User: What is the target, and where does the antibody sit on it?

Reply: It is a PqqD family protein from Brevibacillus antibioticus, possibly a single domain of it. The site is a mostly helical surface plus the nearby N-terminal segment. Every structure and binding outcome here comes from computation, not measurement.

User: The target sequence is: MNLKYKIMETVSSVDIDGQRYLMDSKTANYFSLDPISIYVWEMLKESNDFETIVIRVVAEYNAQKEDVIVDIQSFIHDLIENGLLKVVS

The starting Fv, numbered sequentially along each chain, is: VH: EVKLVESGPELKKPGETVKISCKASGFTLGSNAINWVKQAPGKGLKWMGWINLDTGVLTYADDFKGRFAFSLETSASTAYLQINNLKNEDTATYFCARRPDHQGYLIYWGQGTTLTVSS VL: DIVMTQAPATLSVTPGDRVSLSCRASQSIFNLLYWYQQKSHESPRLLLKYATQSVSGIPSRFSGSGSGSDFTLTINSVEPEDVGMYYCQNDIIGRYTFGGGTKLEIK

Co-folded model of the target and the binder:
């Protein structure tokens, strides 16, 4: 599957004391990211598709594929529903 | 706990406007989008899009870009579906639905609003 | 984008039969597939999540299998109350796509 995403131009990120935050200038909202979400976010910045992100997270964290799929999909859903990410395929 | 209650049946003529409501209660934090789903008589379910009740961010499915508008009421936890310039093919039951936090499936469904558009 | 194809369109059965409903995605959707039952004049009800996982309050005669692009809903022993429409759905693109549905009816 070749599903691609675009981070909205109003979104920026900053690291403060090892914690990643996403900030949306359009809504003035901010979001904290945990370590796996940071890894996924970096891959979204590199325009990786959903399948590639899943494969790499499974390998990096030695995790169960089915659980990774659910977690990544949920994270992406949350980003889209908060206006931080959109699908561009 | 989470409950979606839709407005009652509507009978309209072509060219008119309708506004269907979906009142949500028992919200949890996180994703709070209300999805709209159309079901024409004897037909399948067709996703129309969603609106986030917290932020107002929305998306329309391609077939519903135009005469269809989602909105929200700031104080009432209520999503609205407005259909302008009604056509006979708009005759359908319209459901609102919501996913639980951090999941992809639609588990909370309104009871459906039946719209009949007839000359 | 992703097309969900359900087969058969109509399934006429006798109570007690073991039946299988097919759902095929036009591309791999991994396990991101959900099954819904809709009885006449009712809202859809979630039966199974993530292709194979049980949902609280759903009878155990409903089970799911498959991954990738080919999925099956199995009703181990059909009961008269199971009459209705069955839909598969995915949400992998941050959008919801339903299959065309399978009508289950009793002979």
């Amino acid at each position: 599957m070749n599903l691609k995403y675009k981070i909205m131009e109003t979104v920026s990120s900053v690291d403060i004391d090892g914690q990643r935050y996403l900030m949306d200038s359009k809504t003035a909202n901010y979001f904290s990211l945990d370590p796996i979400s940071i890894y996924v976010w970096e891959m979204l910045k590199e325009s990786n598709d959903f399948e590639t992100i899943v494969i790499r997270v499974v390998a990096e964290y030695n995790a169960q594929k089915e659980d990774v799929i659910v977690d990544i999909q949920s994270f992406i859903h949350d980003l889209i529903e908060n206006g931080l990410l959109k699908v561009v395929s | 706990e989470v409950k979606l209650v839709e407005s009652g049946p509507e009978l309209k003529k072509p060219g008119e406007t309708v506004k269907i409501s979906c009142k949500a209660s028992g919200f949890t934090l996180g994703s709070n989008a209300i999805n709209w789903v159309k079901q024409a008589p004897g037909k399948g379910l067709k996703w129309m899009g969603w609106i986030n009740l917290d932020t107002g961010v929305l998306t329309y499915a391609d077939d519903f870009k135009g005469r269809f508008a989602f909105s929200l009421e700031t104080s009432a936890s209520t999503a609205y579906l407005q259909i302008n310039n009604l056509k006979n093919e708009d005759t359908a039951t319209y459901f609102c639905a919501r996913r639980p936090d951090h999941q992809g499936y639609l588990i909370y469904w309104g009871q459906g609003t039946t719209l009949t558009v007839s000359s | 984008d992703i097309v969900m194809t359900q087969a058969p369109a109509t399934l006429s059965v006798t109570p007690g039969d073991r039946v299988s409903l097919s759902c095929r995605a036009s591309q791999s959707i991994f396990n991101l597939l959900y099954w819904y039952q809709q009885k006449s004049h009712e809202s859809p009800r979630l039966l199974l999540k993530y292709a194979t996982q049980s949902v609280s309050g759903i009878p155990s005669r409903f089970s799911g299998s498959g991954s990738g692009s080919d999925f099956t809903l199995t009703i181990n022993s059909v009961e008269p109350e199971d009459v209705g429409m069955y839909y598969c759905q995915n949400d992998i693109i941050g959008r919801y796509t339903f299959g065309g549905g399978t009508k289950l009816e009793i002979k």

What does VH Ser31→Lys do?

Reply: Ser31, in CDR-H1, hydrogen-bonds to target Glu81. The replacement is predicted to be neutral. Lysine finds no lasting partner, so that bond seems dispensable. The starting design stays.

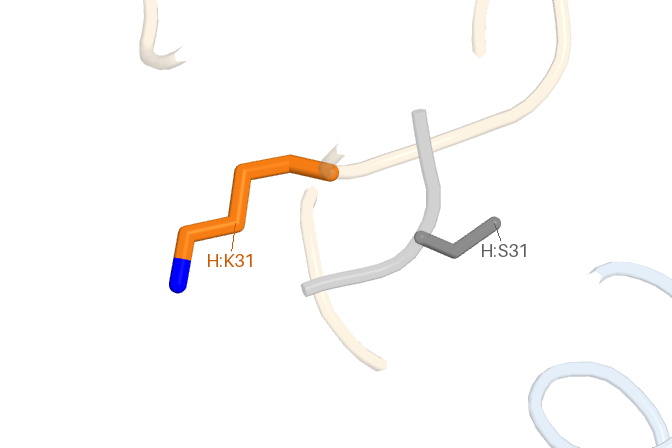
VH Ser31→Lys, the old binder overlaid on the new pose, with no target residue near enough to draw; close-ups show old side chains gray, new ones orange and target residues blue. Here and below, any dashes link polar atoms that lie close in one sampled model; only those that persist from model to model count as bonds in the text.

User: And VL Gln27→Trp?

Reply: Gln27, in CDR-L1, only grazes target Met1. This candidate is level by the score and is not kept. Tryptophan packs against Met1, but contacts with target Gly83 and Phe50 are lost elsewhere, perhaps cancelling any gain.

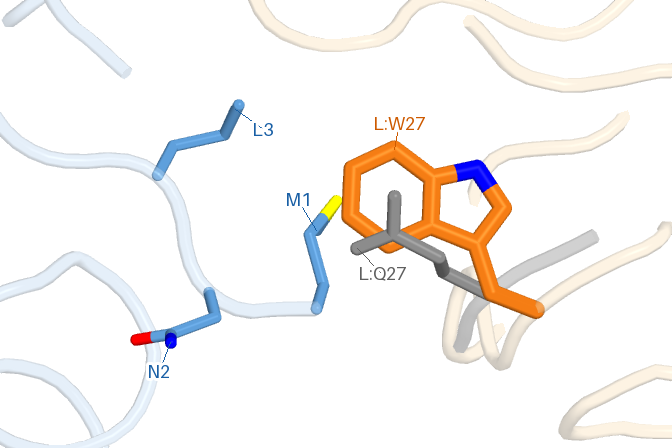
VL Gln27→Trp beside target Met1, Asn2 and Leu3.

User: What about VH Asn52→Arg?

Reply: Asn52, in CDR-H2, hydrogen-bonds to the backbone of target Glu81. The candidate underperforms in silico. Arginine forms a salt bridge with Glu81 and touches target Asn82, but the backbone bond goes, as does VH Val57's contact with target Gly83. A compact polar group may fit better than a long charged one.

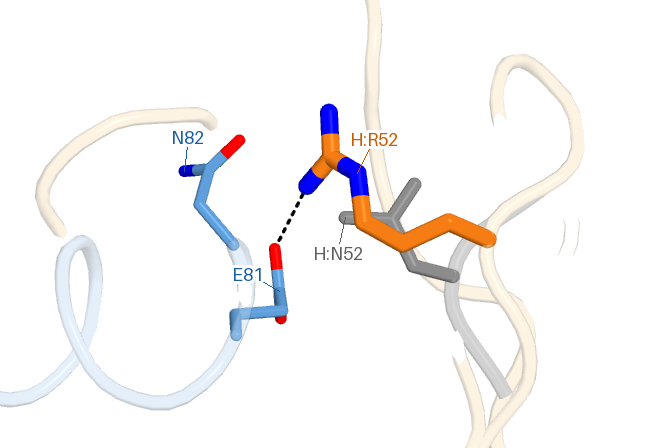
VH Asn52→Arg with target Glu81 and Asn82.

User: How does VL Leu32→Asp fare?

Reply: Leu32, in CDR-L1, rests against target Phe50, Ile69 and Gln73. The replacement is predicted to destabilize the complex severely, and no reliable pose emerges. Burying a carboxylate against this largely hydrophobic patch probably costs too much in shed water.

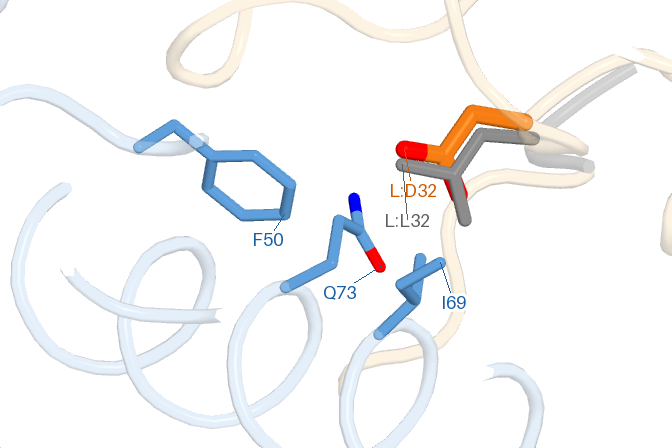
VL Leu32→Asp laid onto the earlier pose, with target Phe50, Ile69 and Gln73.

User: And VL Gly94→Trp?

Reply: Gly94, in CDR-L3, lightly brushes target His77 and Ile80. The candidate is inferior by the score. Tryptophan reaches target Ile80 and Val87, while the VH contacts around target Glu81 rearrange. Its bulk may shift the binder, or the loop may need glycine's flexibility.

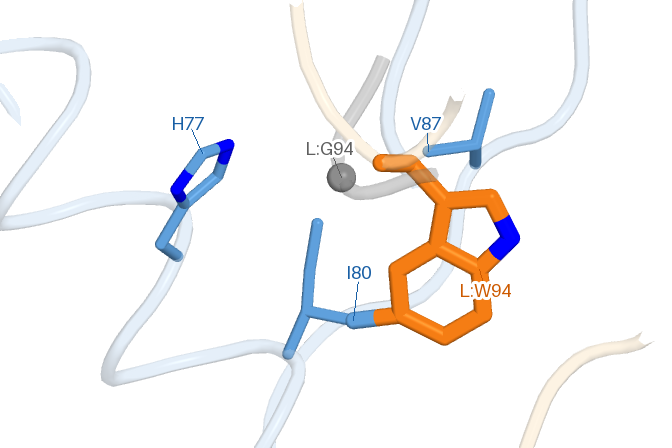
VL Gly94→Trp near target His77, Ile80 and Val87.

User: What happens with VH Trp50→Glu?

Reply: Trp50, in CDR-H2, lies against target Ile80 and Glu81. Glutamate is expected to reduce affinity sharply, and the binder's placement becomes uncertain. It removes a broad packing surface and probably sets a negative charge beside Glu81.

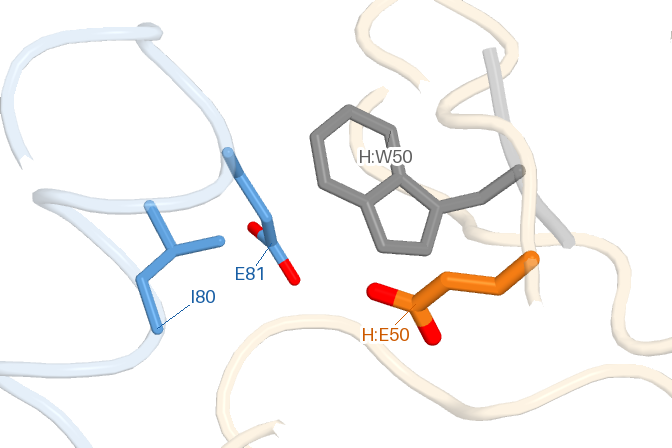
VH Trp50→Glu with target Ile80 and Glu81.

User: And VH Leu58→Thr?

Reply: Leu58, in CDR-H2, has no persistent contact with the target. The replacement is predicted to be deleterious. Threonine has none either, so the contacts leave this result unexplained.

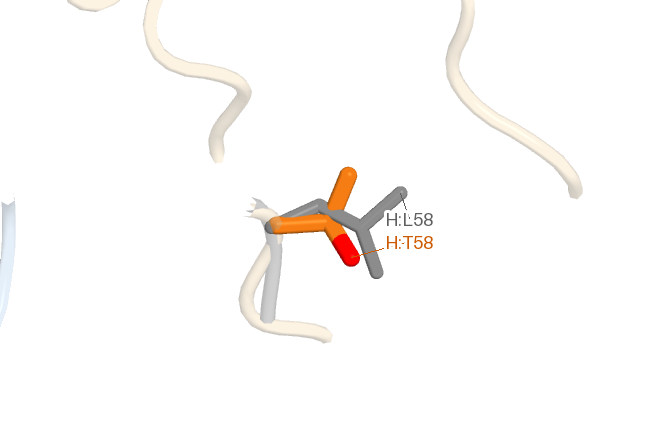
VH Leu58→Thr, with no target residue close enough to draw.

User: What about VH Asn52→Leu?

Reply: The best design so far is still the start, with Asn52 bonded to the target's Glu81 backbone. This candidate underperforms badly in silico and yields no trustworthy pose. Leucine is similar in size but its side chain cannot hydrogen-bond, suggesting that polarity matters here.

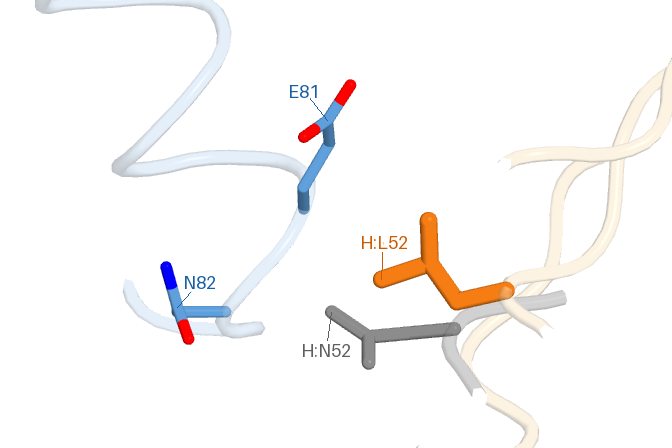
VH Asn52→Leu beside target Glu81 and Asn82.

User: And VH Asn52→Tyr?

Reply: It replaces the same amide bonded to target Glu81. Tyrosine is predicted to be strongly deleterious, again without a dependable pose. Its hydroxyl sits at the end of a bulky ring, probably misplaced for that bond. All the variants here point toward a small polar side chain.

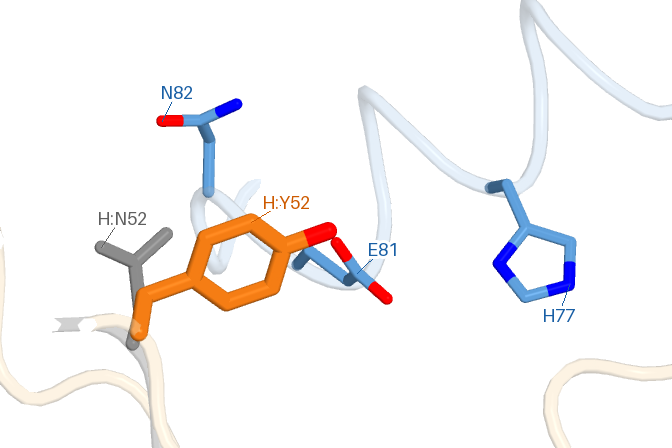
VH Asn52→Tyr laid onto the earlier pose, with target His77, Glu81 and Asn82.

User: What does VH Arg99→Lys do?

Reply: Arg99, in CDR-H3, touches target His77 and forms salt bridges with target Asp78 and Glu81. The replacement is predicted to stabilize the complex and becomes the best design so far. Lysine keeps the Glu81 bridge, gives up Asp78 and hydrogen-bonds to His77. VH Asn52 switches to Glu81's side chain, while VH Thr55 takes up its backbone. The slimmer cation may let these groups settle more closely around Glu81.

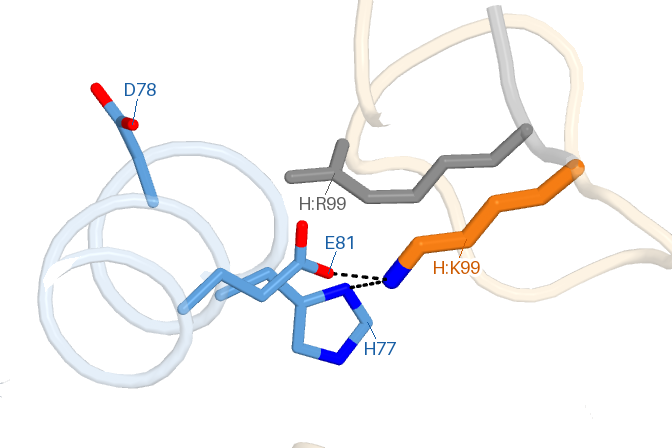
VH Arg99→Lys with target His77, Asp78 and Glu81.

User: And VL Tyr34→Thr?

Reply: In the Lys99 design, Tyr34 of CDR-L1 hydrogen-bonds to target Gln73. By the score, the candidate is inferior. Threonine makes no lasting target contact, and VH His102 loses packing against target Ser74 and His77. The new hydroxyl probably falls short of Gln73.

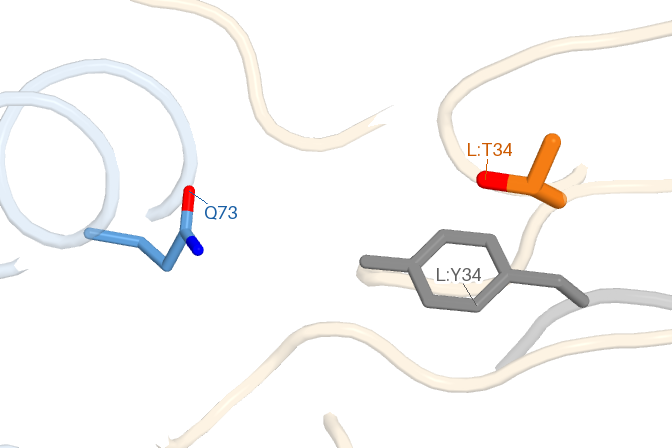
VL Tyr34→Thr with target Gln73.

User: How about VH Gly104→His?

Reply: Gly104, in CDR-H3, barely reaches target Gln73 and His77. The replacement is expected to reduce affinity. Histidine packs against both and target Ser74, and hydrogen-bonds to His77, but VH His102 loses its packing along that helix. The new ring seems to displace a useful neighbor.

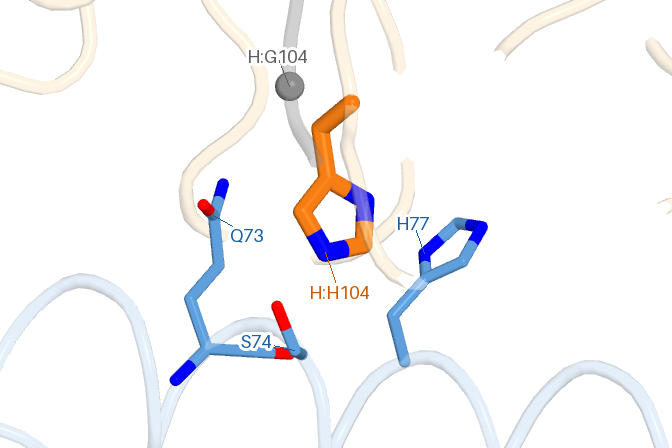
VH Gly104→His near target Gln73, Ser74 and His77.

User: And VL Phe30→Leu?

Reply: Phe30, in CDR-L1, now contacts target Met1, Phe50, Glu51, Lys65 and Ile69. The candidate outperforms the best design so far in silico and takes its place. Leucine keeps those contacts except Lys65. VL Tyr50 gains packing against target Gln73, although VL Asp91's backbone bond to that residue goes. A smaller hydrophobic group may seat the loop more comfortably.

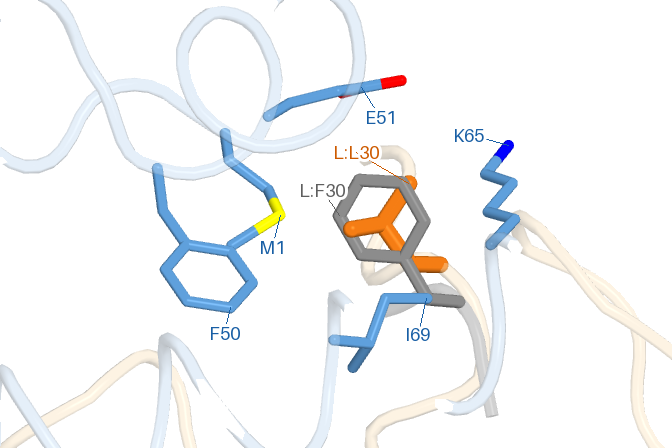
VL Phe30→Leu among target Met1, Phe50, Glu51, Lys65 and Ile69.

User: What about VL Ile93→Tyr?

Reply: Ile93, in CDR-L3, nestles against target Tyr5, Phe50, Gln73, Ile76 and His77. The predicted effect is neutral, so isoleucine stays. Tyrosine keeps Tyr5 and Phe50 but trades the others for target Leu3 and Val87. Gains and losses, here and elsewhere, appear to balance.

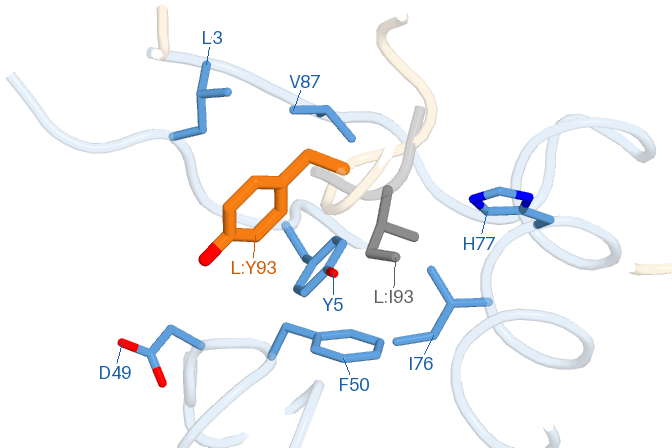
VL Ile93→Tyr with target Leu3, Tyr5, Phe50, Ile76, His77 and Val87.

User: And VL Tyr34→Arg?

Reply: Tyr34 still hydrogen-bonds to target Gln73. Arginine is predicted to destabilize the complex greatly, leaving no convincing pose. Together with the threonine result, this suggests the position needs both reach and an uncharged, rigid ring.

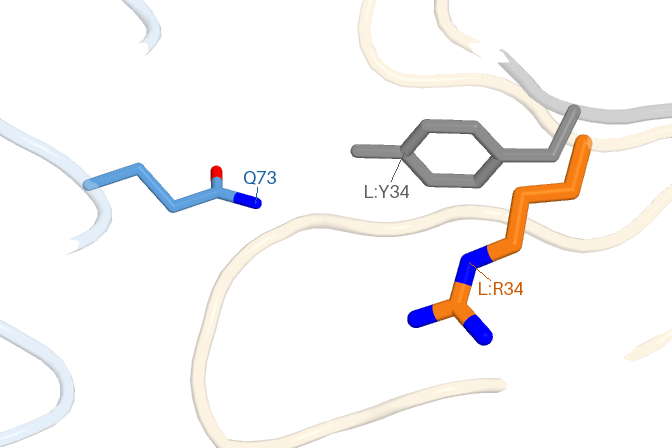
VL Tyr34→Arg with target Gln73.

User: What does VL Ile92→Asn do?

Reply: Ile92, in CDR-L3, touches target Met1 and Leu3. The replacement is expected to enhance affinity and is kept. Asparagine holds the same contacts, and the backbone of VL Ile93 gains a hydrogen bond to target Tyr5. Asparagine's greater backbone freedom may allow that adjustment.

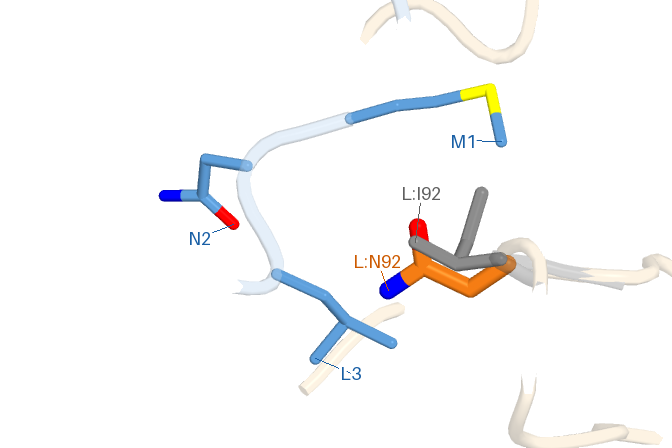
VL Ile92→Asn beside target Met1, Asn2 and Leu3.

User: Which design is best overall?

Reply: The one carrying VH Arg99→Lys + VL Phe30→Leu + VL Ile92→Asn. It is far superior to the start by the score, and its interface is modelled with confidence.

Its sequence is: VH: EVKLVESGPELKKPGETVKISCKASGFTLGSNAINWVKQAPGKGLKWMGWINLDTGVLTYADDFKGRFAFSLETSASTAYLQINNLKNEDTATYFCARKPDHQGYLIYWGQGTTLTVSS VL: DIVMTQAPATLSVTPGDRVSLSCRASQSILNLLYWYQQKSHESPRLLLKYATQSVSGIPSRFSGSGSGSDFTLTINSVEPEDVGMYYCQNDNIGRYTFGGGTKLEIK

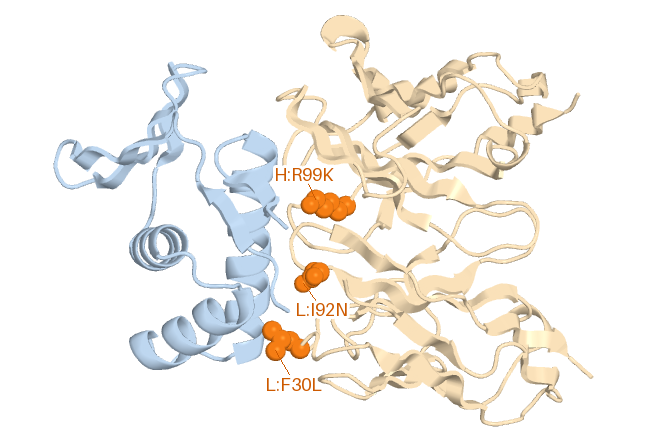
The final complex, target pale blue and binder pale orange, with side chains that differ from the start as orange spheres.

User: So what does this target want from a binder?

Reply: Around target His77, Asp78 and Glu81, the predictions favor a slim cation at VH Lys99, a small polar group at VH Asn52, and VH Trp50's broad ring against target Ile80. VH His102 also lines this helix, though it is not varied.

Over target Phe50 and Ile69, they favor leucines at VL 30 and 32, with isoleucine or tyrosine at VL 93. Target Gln73 suits the hydroxyl of VL Tyr34, and asparagine beats isoleucine at VL 92, beside the target's N-terminus.

They disfavor acids at VL 32 and VH 50, bulky or nonpolar groups at VH 52, short or charged ones at VL 34, threonine at VH 58, and rings in place of VL Gly94 or VH Gly104. Extra contacts alone bring no predicted gain when neighbors lose theirs.